The target is the peptidoglycan-associated lipoprotein Pal from Verrucomicrobiota.

Target sequence: MGEYALSDVDGLPADGDRSVVDPVYFAYDSSQVNPEEAGKVEKVAELLNKNKWQGVIVEGHTDERGSREYNLALGERRALAVRDYLISLGVDPSKIQTKSYGEEMPDNMGHDESAWRANRRAVFAMY

Starting nanobody, numbered sequentially along the chain: QVQLQESGGGLVQAGGSLRLSCVASGRTISEDVMVWFRQAPGKERKFVAAIRGSFTNYAESVKGRFTISRDNAKNTVHLQMNSLKPEDTAVYYCHSLDLANWRHYWGKGTQVTVSS

A model of the two together, with the target as the first chain:
Amino acid sequence: MGEYALSDVDGLPADGDRSVVDPVYFAYDSSQVNPEEAGKVEKVAELLNKNKWQGVIVEGHTDERGSREYNLALGERRALAVRDYLISLGVDPSKIQTKSYGEEMPDNMGHDESAWRANRRAVFAMY
Amino acid sequence: QVQLQESGGGLVQAGGSLRLSCVASGRTISEDVMVWFRQAPGKERKFVAAIRGSFTNYAESVKGRFTISRDNAKNTVHLQMNSLKPEDTAVYYCHSLDLANWRHYWGKGTQVTVSS
């Protein structure tokens, strides 16, 4: 069983807008932010620098392959890699939170490569 | 083996301008995230500006006064600093982030002193 279900509790993390910047997608078993995805992180940094947003929650996800414990850790590494890049771009660390869902919150429920690609991601919840 | 060398610092009166340069050797920086940081005496190092491709980002305190740019043919990044203020006094560091390999490189810094 994964650590989290969807939360409907009022609060900054649960109320974030996930539609502002598209997710960063990762290769299998990787937490490296590829250059093709870097522009998404740069956009988040730009938005936070304009002070319209209070912060961001970077939510790490994996596909289903591997153990739940491994994937919780991989999701965390993905979120932290994105956080490190945001900090390198000048974002105040106090504006960044990270969370890992591991494999427990798939964007695509399928069991093939197209589903797995959709699930290997870090999602930005802007608030 | 990778080296970043800053130059162009110095003493300048408030309201003046300086242009910092950072020349890289040992690797090509055209695909890197290039960043300027600065550190005032007794304070923590702070972000100034970043560039990657056409993307740029600036600390709020320098927007409109500083411009980051790069010259890929010369493997160089610049920071044009206009309308300088005493609070801009700091050692300015050039930083390169190689995203493909997760490697960080730092220059030795160049002193900028802005007098009243």

No experiment stands behind the structures or binding outcomes given here; all are computed predictions.

Problem: The starting nanobody is the current lead. Does putting lysine in place of Phe55 and tryptophan in place of Tyr58, both in CDR2, sacrifice predicted binding strength?

Solution: Yes, predicted strength is sacrificed, and the lead stands. In the lead, Phe55 rests against the target's Glu42, and the backbone of Tyr58 hydrogen-bonds to the target's Asn49. The variant cannot be placed reliably on Pal, and this round cannot show which substitution is responsible.

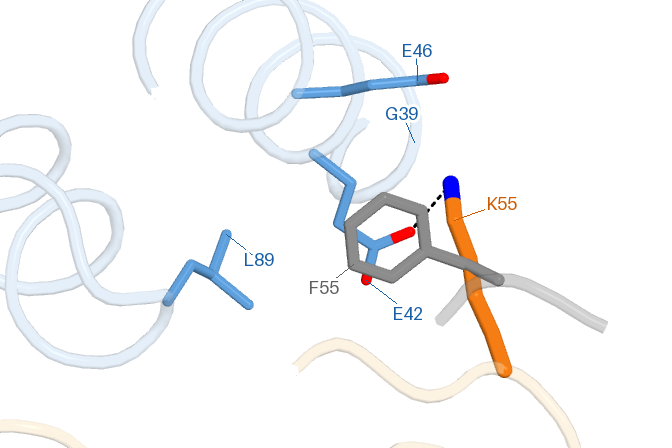
Lysine in place of Phe55, with the old side chain gray, the new one orange, and target residues Gly39, Glu42, Glu46 and Leu89 blue. Here and below, any dashes link polar atoms that lie close in one sampled model; a bond that most other predictions lack is treated as absent in the text.

Problem: What does leucine in place of Phe55 do to predicted affinity for the target?

Solution: It reduces predicted affinity sharply, so Phe55 stays. Leucine is also hydrophobic, but it lacks the flat ring that lies against the target's Glu42, and no dependable binding arrangement emerges. This suggests that hydrophobicity alone is not enough here.

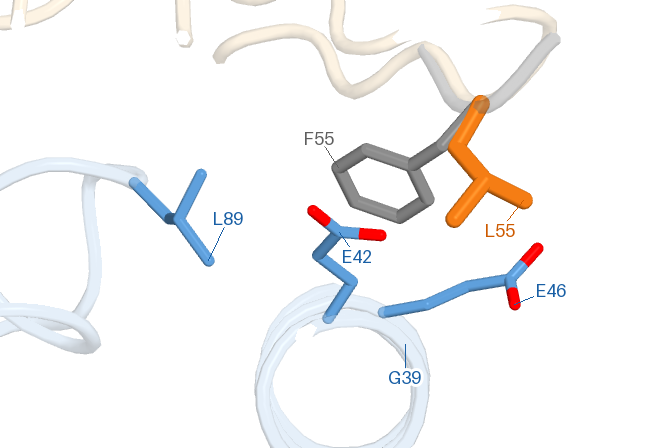
Leucine in place of Phe55, overlaid on the earlier pose beside target Gly39, Glu42, Glu46 and Leu89.

Problem: Would you keep or drop a variant with lysine in place of Leu99, in CDR3?

Solution: Drop it; modelled binding suffers badly. Leu99 sits against the target's Tyr85 and makes a backbone hydrogen bond to the target's Gln32, whereas the variant's position on Pal is uncertain. Lysine could offer the same backbone bond, so the likelier trouble is a charged side chain where a nonpolar one meets an aromatic ring.

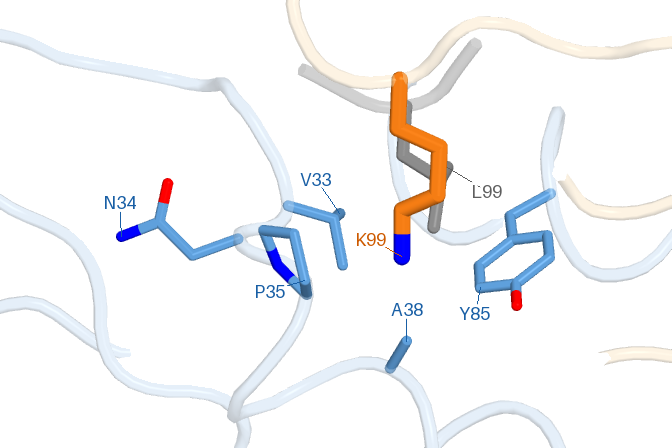
Lysine in place of Leu99, overlaid on the earlier pose near target Pro35, Ala38 and Tyr85.

Problem: Does glutamate in place of Arg103, in CDR3, help or hurt predicted binding?

Solution: Neither; the prediction is about the same, and the lead keeps Arg103. Neither side chain makes lasting contact with Pal, which probably explains why even a reversal of charge is tolerated.

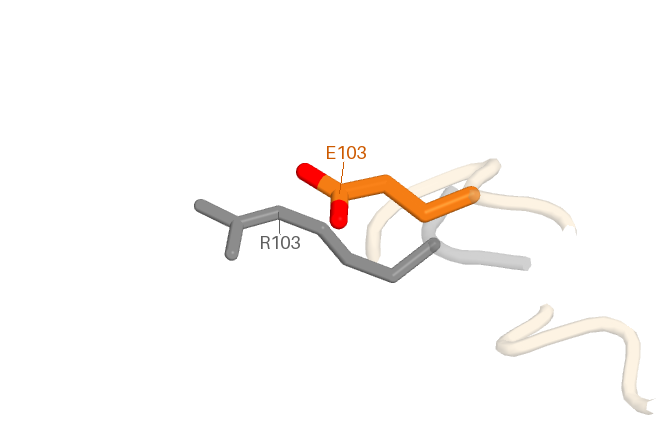
Glutamate in place of Arg103, with no target residue close enough to draw.

Problem: Might a variant with arginine in place of Phe55 be expected to bind the target more poorly?

Solution: Yes, poorer binding is expected, and the lead is unchanged. A positive charge beside the target's Glu42 looks attractive on paper, yet the variant yields no trustworthy bound structure. As with leucine, losing the aromatic ring is a plausible cause.

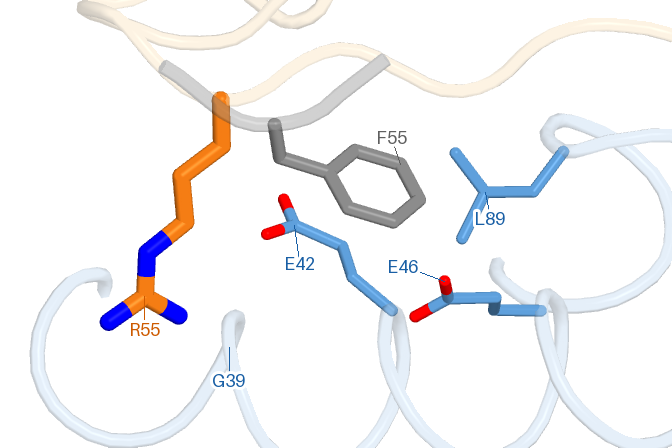
Arginine in place of Phe55, with target Gly39, Glu42, Glu46 and Leu89.

Problem: Does glycine in place of Arg52 in CDR2, together with arginine in place of His104 in CDR3, sacrifice predicted binding strength?

Solution: Yes, a great deal of predicted strength is lost, and both substitutions are dropped. Arg52 forms a salt bridge with the target's Glu42, hydrogen-bonds to the backbone of its Pro35 and leans on its Ala38. His104 only grazes the target's Asp84 and Ser88. The variant has no reliable placement. Glycine cannot replace the arginine's contacts, making it the natural suspect, but the two substitutions are not tested separately.

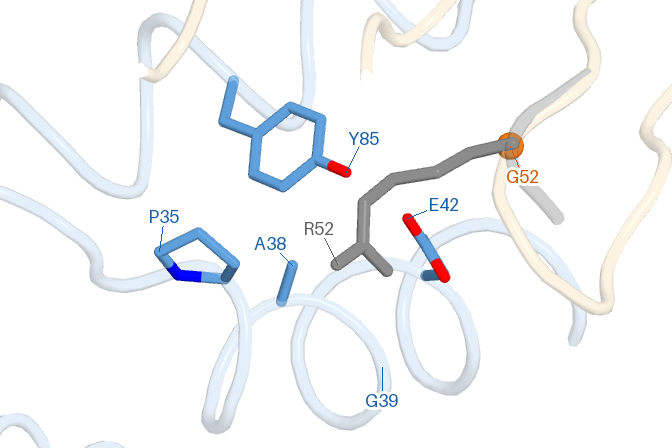
Glycine in place of Arg52, overlaid on the earlier pose near target Pro35, Ala38, Glu42 and Tyr85.

Problem: Would you keep or drop a variant with isoleucine in place of Thr56 in CDR2 and proline in place of Asn101 in CDR3?

Solution: Keep it; predicted binding improves, and both substitutions enter the current lead. Position 56 has no stable contact with Pal before or after, and position 101 continues just to brush the target's Gln32. The changes appear elsewhere. Phe55 gains contact with target Ala45, while Arg52 loses its packing against target Glu42 and Ala100 loses a backbone hydrogen bond to target Gln32. Proline restricts the backbone and may help shape the loop, but neither substitution can be credited alone.

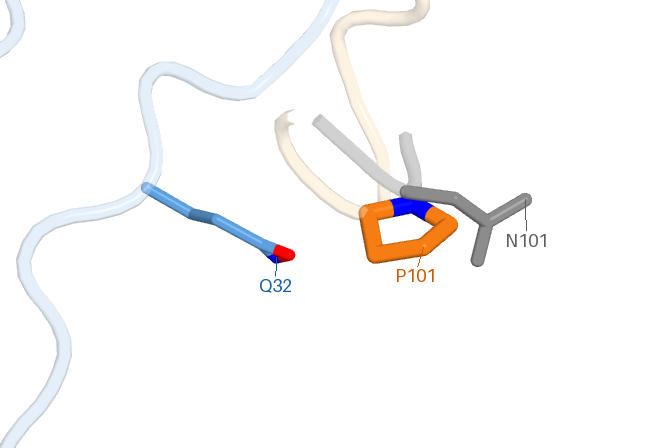
Proline in place of Asn101, beside target Gln32.

Problem: Does threonine in place of Val35 in CDR1, with phenylalanine in place of Leu97 in CDR3, help or hurt predicted binding?

Solution: Neither; computed binding hardly moves, and the pair is not adopted. Val35 scarcely reaches the target's Ser88, whereas threonine hydrogen-bonds to that residue's backbone. Leu97 touches target Tyr85, and the larger phenylalanine covers target Asp84 and Ser88 as well. The binder's Val33, Ala50 and Phe55 also gain contacts, while its Leu99 loses touch with target Pro35. Extra contacts need not mean a better prediction.

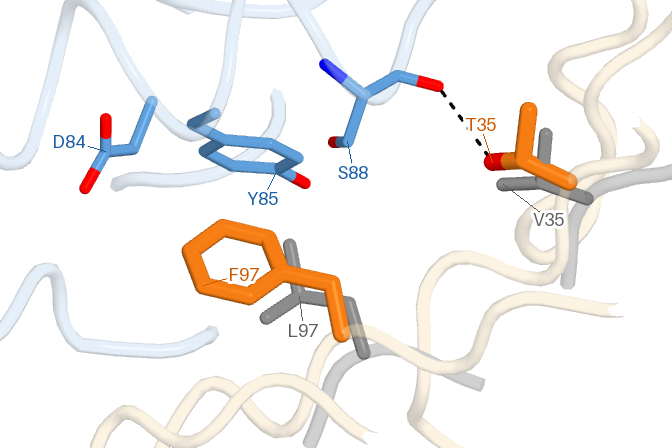
Phenylalanine in place of Leu97 and threonine in place of Val35, with target Asp84, Tyr85 and Ser88.

Problem: Might the current lead be expected to bind more poorly with lysine in place of Phe55 as its only substitution?

Solution: Yes, much poorer binding is expected, so Phe55 remains. In this lead its ring lies against the target's Glu42, Ala45 and Leu89, while the lysine variant finds no convincing fit. Leucine, arginine and lysine have each fared worse as single substitutions, suggesting that this surface favors a broad aromatic face despite its acidic residues.

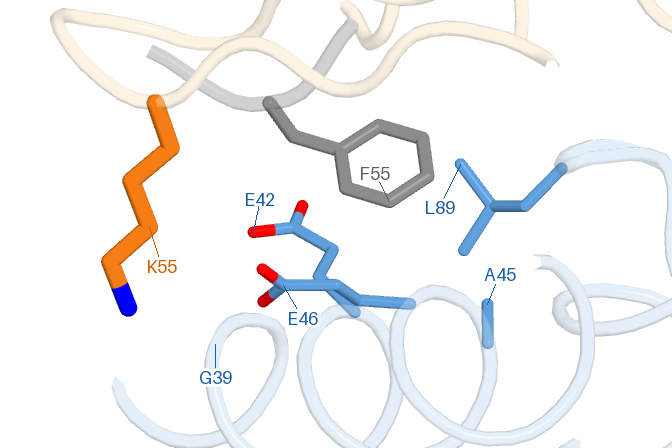
Lysine in place of Phe55, with target Glu42, Ala45, Glu46 and Leu89.

Problem: Does glutamate in place of Asp98, in CDR3, sacrifice predicted binding strength?

Solution: No, predicted strength improves greatly, and Glu98 joins the current lead. The side chain keeps its charge and grows by one methylene group, and neither version holds a contact with Pal. Elsewhere, Phe55 now reaches the target's Glu46, and Ala100 settles against the target's Gln32. An indirect effect on loop shape is possible, but the contacts do not readily explain so large a gain.

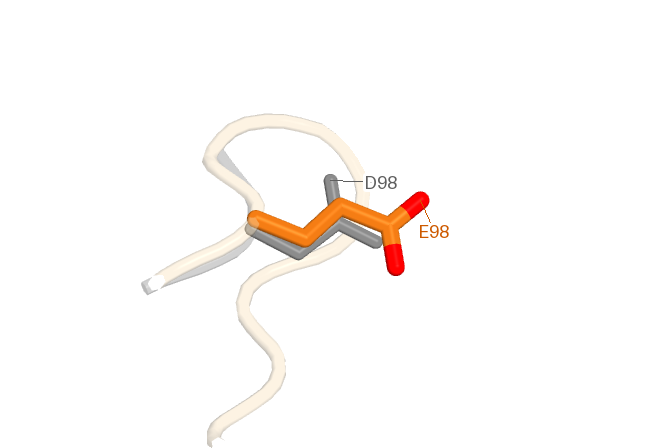
Glutamate in place of Asp98, with no target residue near enough to show.

Problem: What does threonine in place of Arg103 do to predicted affinity?

Solution: It leaves predicted affinity about where it is, and Arg103 is retained. Like arginine and glutamate, threonine makes no persistent contact with Pal. Positive, negative and neutral side chains all appear acceptable here.

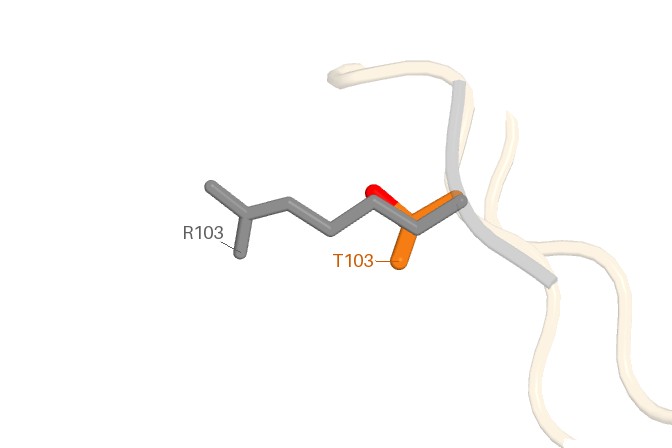
Threonine in place of Arg103, with no target residue within drawing range.

Problem: Would you keep or drop a variant with leucine in place of Asn57 in CDR2 and phenylalanine in place of Trp102 in CDR3?

Solution: Either way; modelled binding barely shifts, so the lead stays as it is. Asn57 hydrogen-bonds to the target's Asn49 and to the backbone of its Leu89. Leucine trades those bonds for packing against target Ala45, Glu46 and Asn49. Phe102 keeps the tryptophan's contacts with target Asp84 and Tyr85 and adds target Val33 and Ala81. Elsewhere, the binder's Arg52, Tyr58 and His104 gain hydrogen bonds, while its Val33, Phe55 and Ala100 lose some packing. The gains and losses may simply cancel.

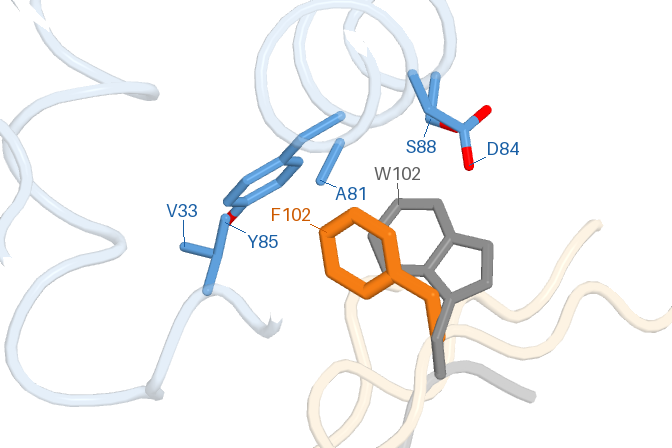
Phenylalanine in place of Trp102, with target Val33, Ala81, Asp84 and Tyr85.

Problem: Does glutamate in place of the binder's Val33, in CDR1, help or hurt predicted binding?

Solution: It hurts predicted binding severely and is discarded. Valine nestles against the target's Tyr85 and Leu89, and the variant cannot be positioned with confidence. Burying a carboxylate on this largely nonpolar patch would probably strip away its water without supplying a charged partner.

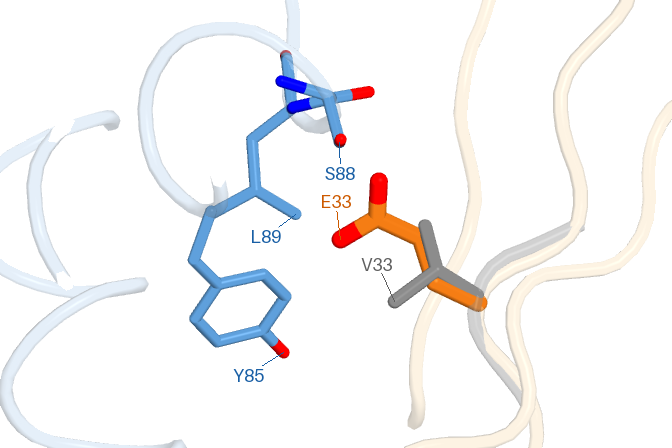
Glutamate in place of binder Val33, overlaid on the earlier pose beside target Tyr85, Ser88 and Leu89.

Problem: Might a variant with aspartate in place of Glu31, in CDR1, be expected to bind more poorly?

Solution: No; binding is expected to be similar, and Glu31 stays. Glutamate has no regular partner on Pal, and aspartate only skims the target's Pro35. The position seems too peripheral for this change in length to matter.

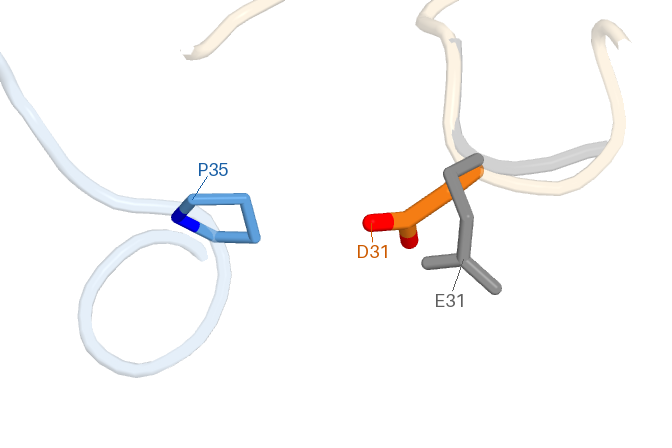
Aspartate in place of Glu31, near target Pro35.

Problem: Does asparagine in place of Arg52, with tyrosine in place of Trp102, sacrifice predicted binding strength?

Solution: Yes, predicted strength falls steeply, and neither substitution is kept. The salt bridge from Arg52 to the target's Glu42 becomes a hydrogen bond from the shorter, neutral asparagine. Tyr102 still lies against target Asp84 and forms hydrogen bonds with target Gln32, Asp84 and Tyr85, but it lacks the tryptophan's packing on Tyr85. The binder's His104 gains a hydrogen bond to target Asp84, while its Val33, Phe55 and Ala100 each lose some packing. The new polar contacts apparently do not repay these losses. Both rounds that remove Arg52 fare badly, although each includes a second substitution.

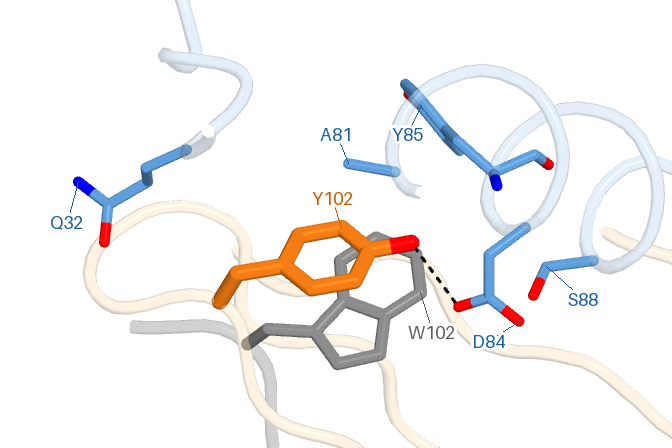
Tyrosine in place of Trp102, with target Gln32, Ala81, Asp84 and Tyr85.

Problem: What do aspartate in place of Glu98 and asparagine in place of Pro101, both returns to the starting residues, do to predicted affinity?

Solution: They reduce predicted affinity greatly, so Glu98 and Pro101 carry forward. Position 98 still has no lasting contact, and position 101 still just brushes the target's Gln32. Between them, however, Ala100 loses its contacts with target Gln32 and Pro35. This fits the earlier gain from Glu98 and the idea that it helps position the loop, though it does not reveal proline's own contribution.

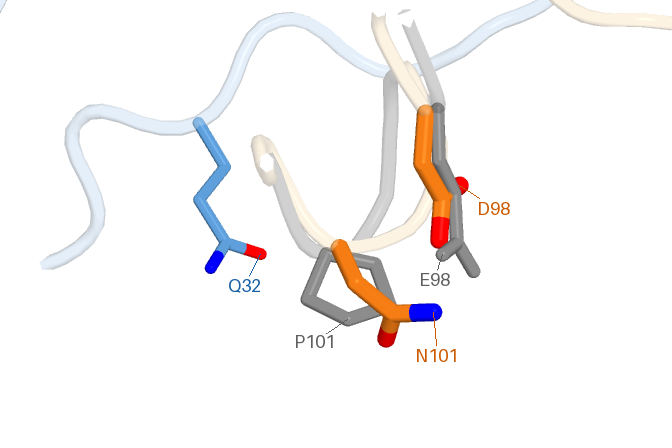
Asparagine in place of Pro101 and aspartate in place of Glu98, with target Gln32.

Problem: Would you keep or drop a variant with leucine in place of the binder's Val33?

Solution: Keep it; predicted binding improves, and it becomes the current lead. Leucine preserves valine's contacts with the target's Tyr85 and Leu89 and also reaches its Ser88. Taken with the glutamate result, this suggests that the patch welcomes a longer side chain if it is nonpolar.

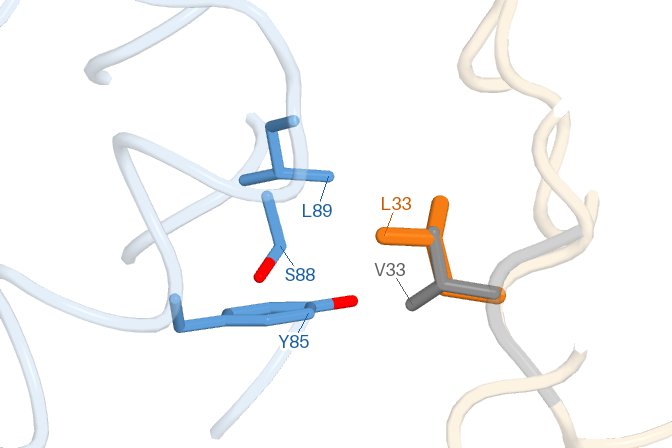
Leucine in place of binder Val33, with target Tyr85, Ser88 and Leu89.

The best design overall carries leucine in place of Val33, isoleucine in place of Thr56, glutamate in place of Asp98 and proline in place of Asn101. It is predicted to bind far better than the starting nanobody, and its interface is modelled with confidence.

Final sequence: QVQLQESGGGLVQAGGSLRLSCVASGRTISEDLMVWFRQAPGKERKFVAAIRGSFINYAESVKGRFTISRDNAKNTVHLQMNSLKPEDTAVYYCHSLELAPWRHYWGKGTQVTVSS

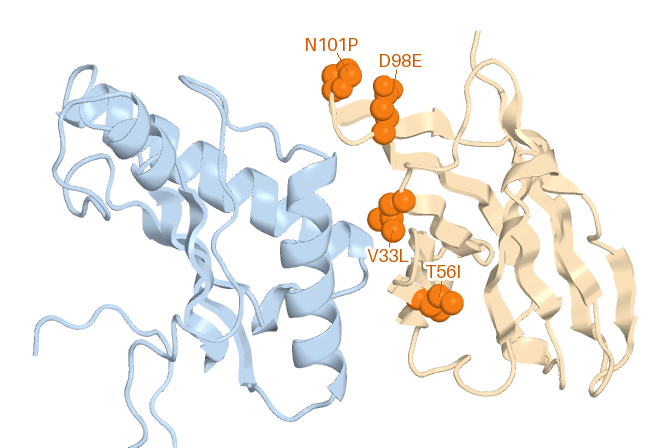
The whole final complex, with the target pale blue, the binder pale orange and the side chains that differ from the start as orange spheres.

The predictions favor a binder that covers Pal's helical patch around Tyr85 and Leu89 with nonpolar side chains. The binder's Leu33, Leu97, Leu99 and Trp102 gather around target Tyr85, and its framework residue Phe47 meets target Leu89 and Gly90. On the target helix bearing Glu42, Ala45 and Glu46, the predictions favor phenylalanine at binder position 55 and, less certainly, arginine at 52 for its salt bridge. The binder's Asn57 adds hydrogen bonds, although leucine is tolerated there when paired with phenylalanine at 102.

In CDR3, the predictions favor glutamate over aspartate at 98, possibly because it helps seat Ala100 against the target. The binder's Ile56 and Pro101 are supported only as a pair, while positions 31 and 103 are indifferent to the substitutions tried. The predictions argue against glutamate at 33, lysine at 99, giving up the aromatic ring at 55, and assuming that extra hydrogen bonds will make up for lost packing and a lost salt bridge.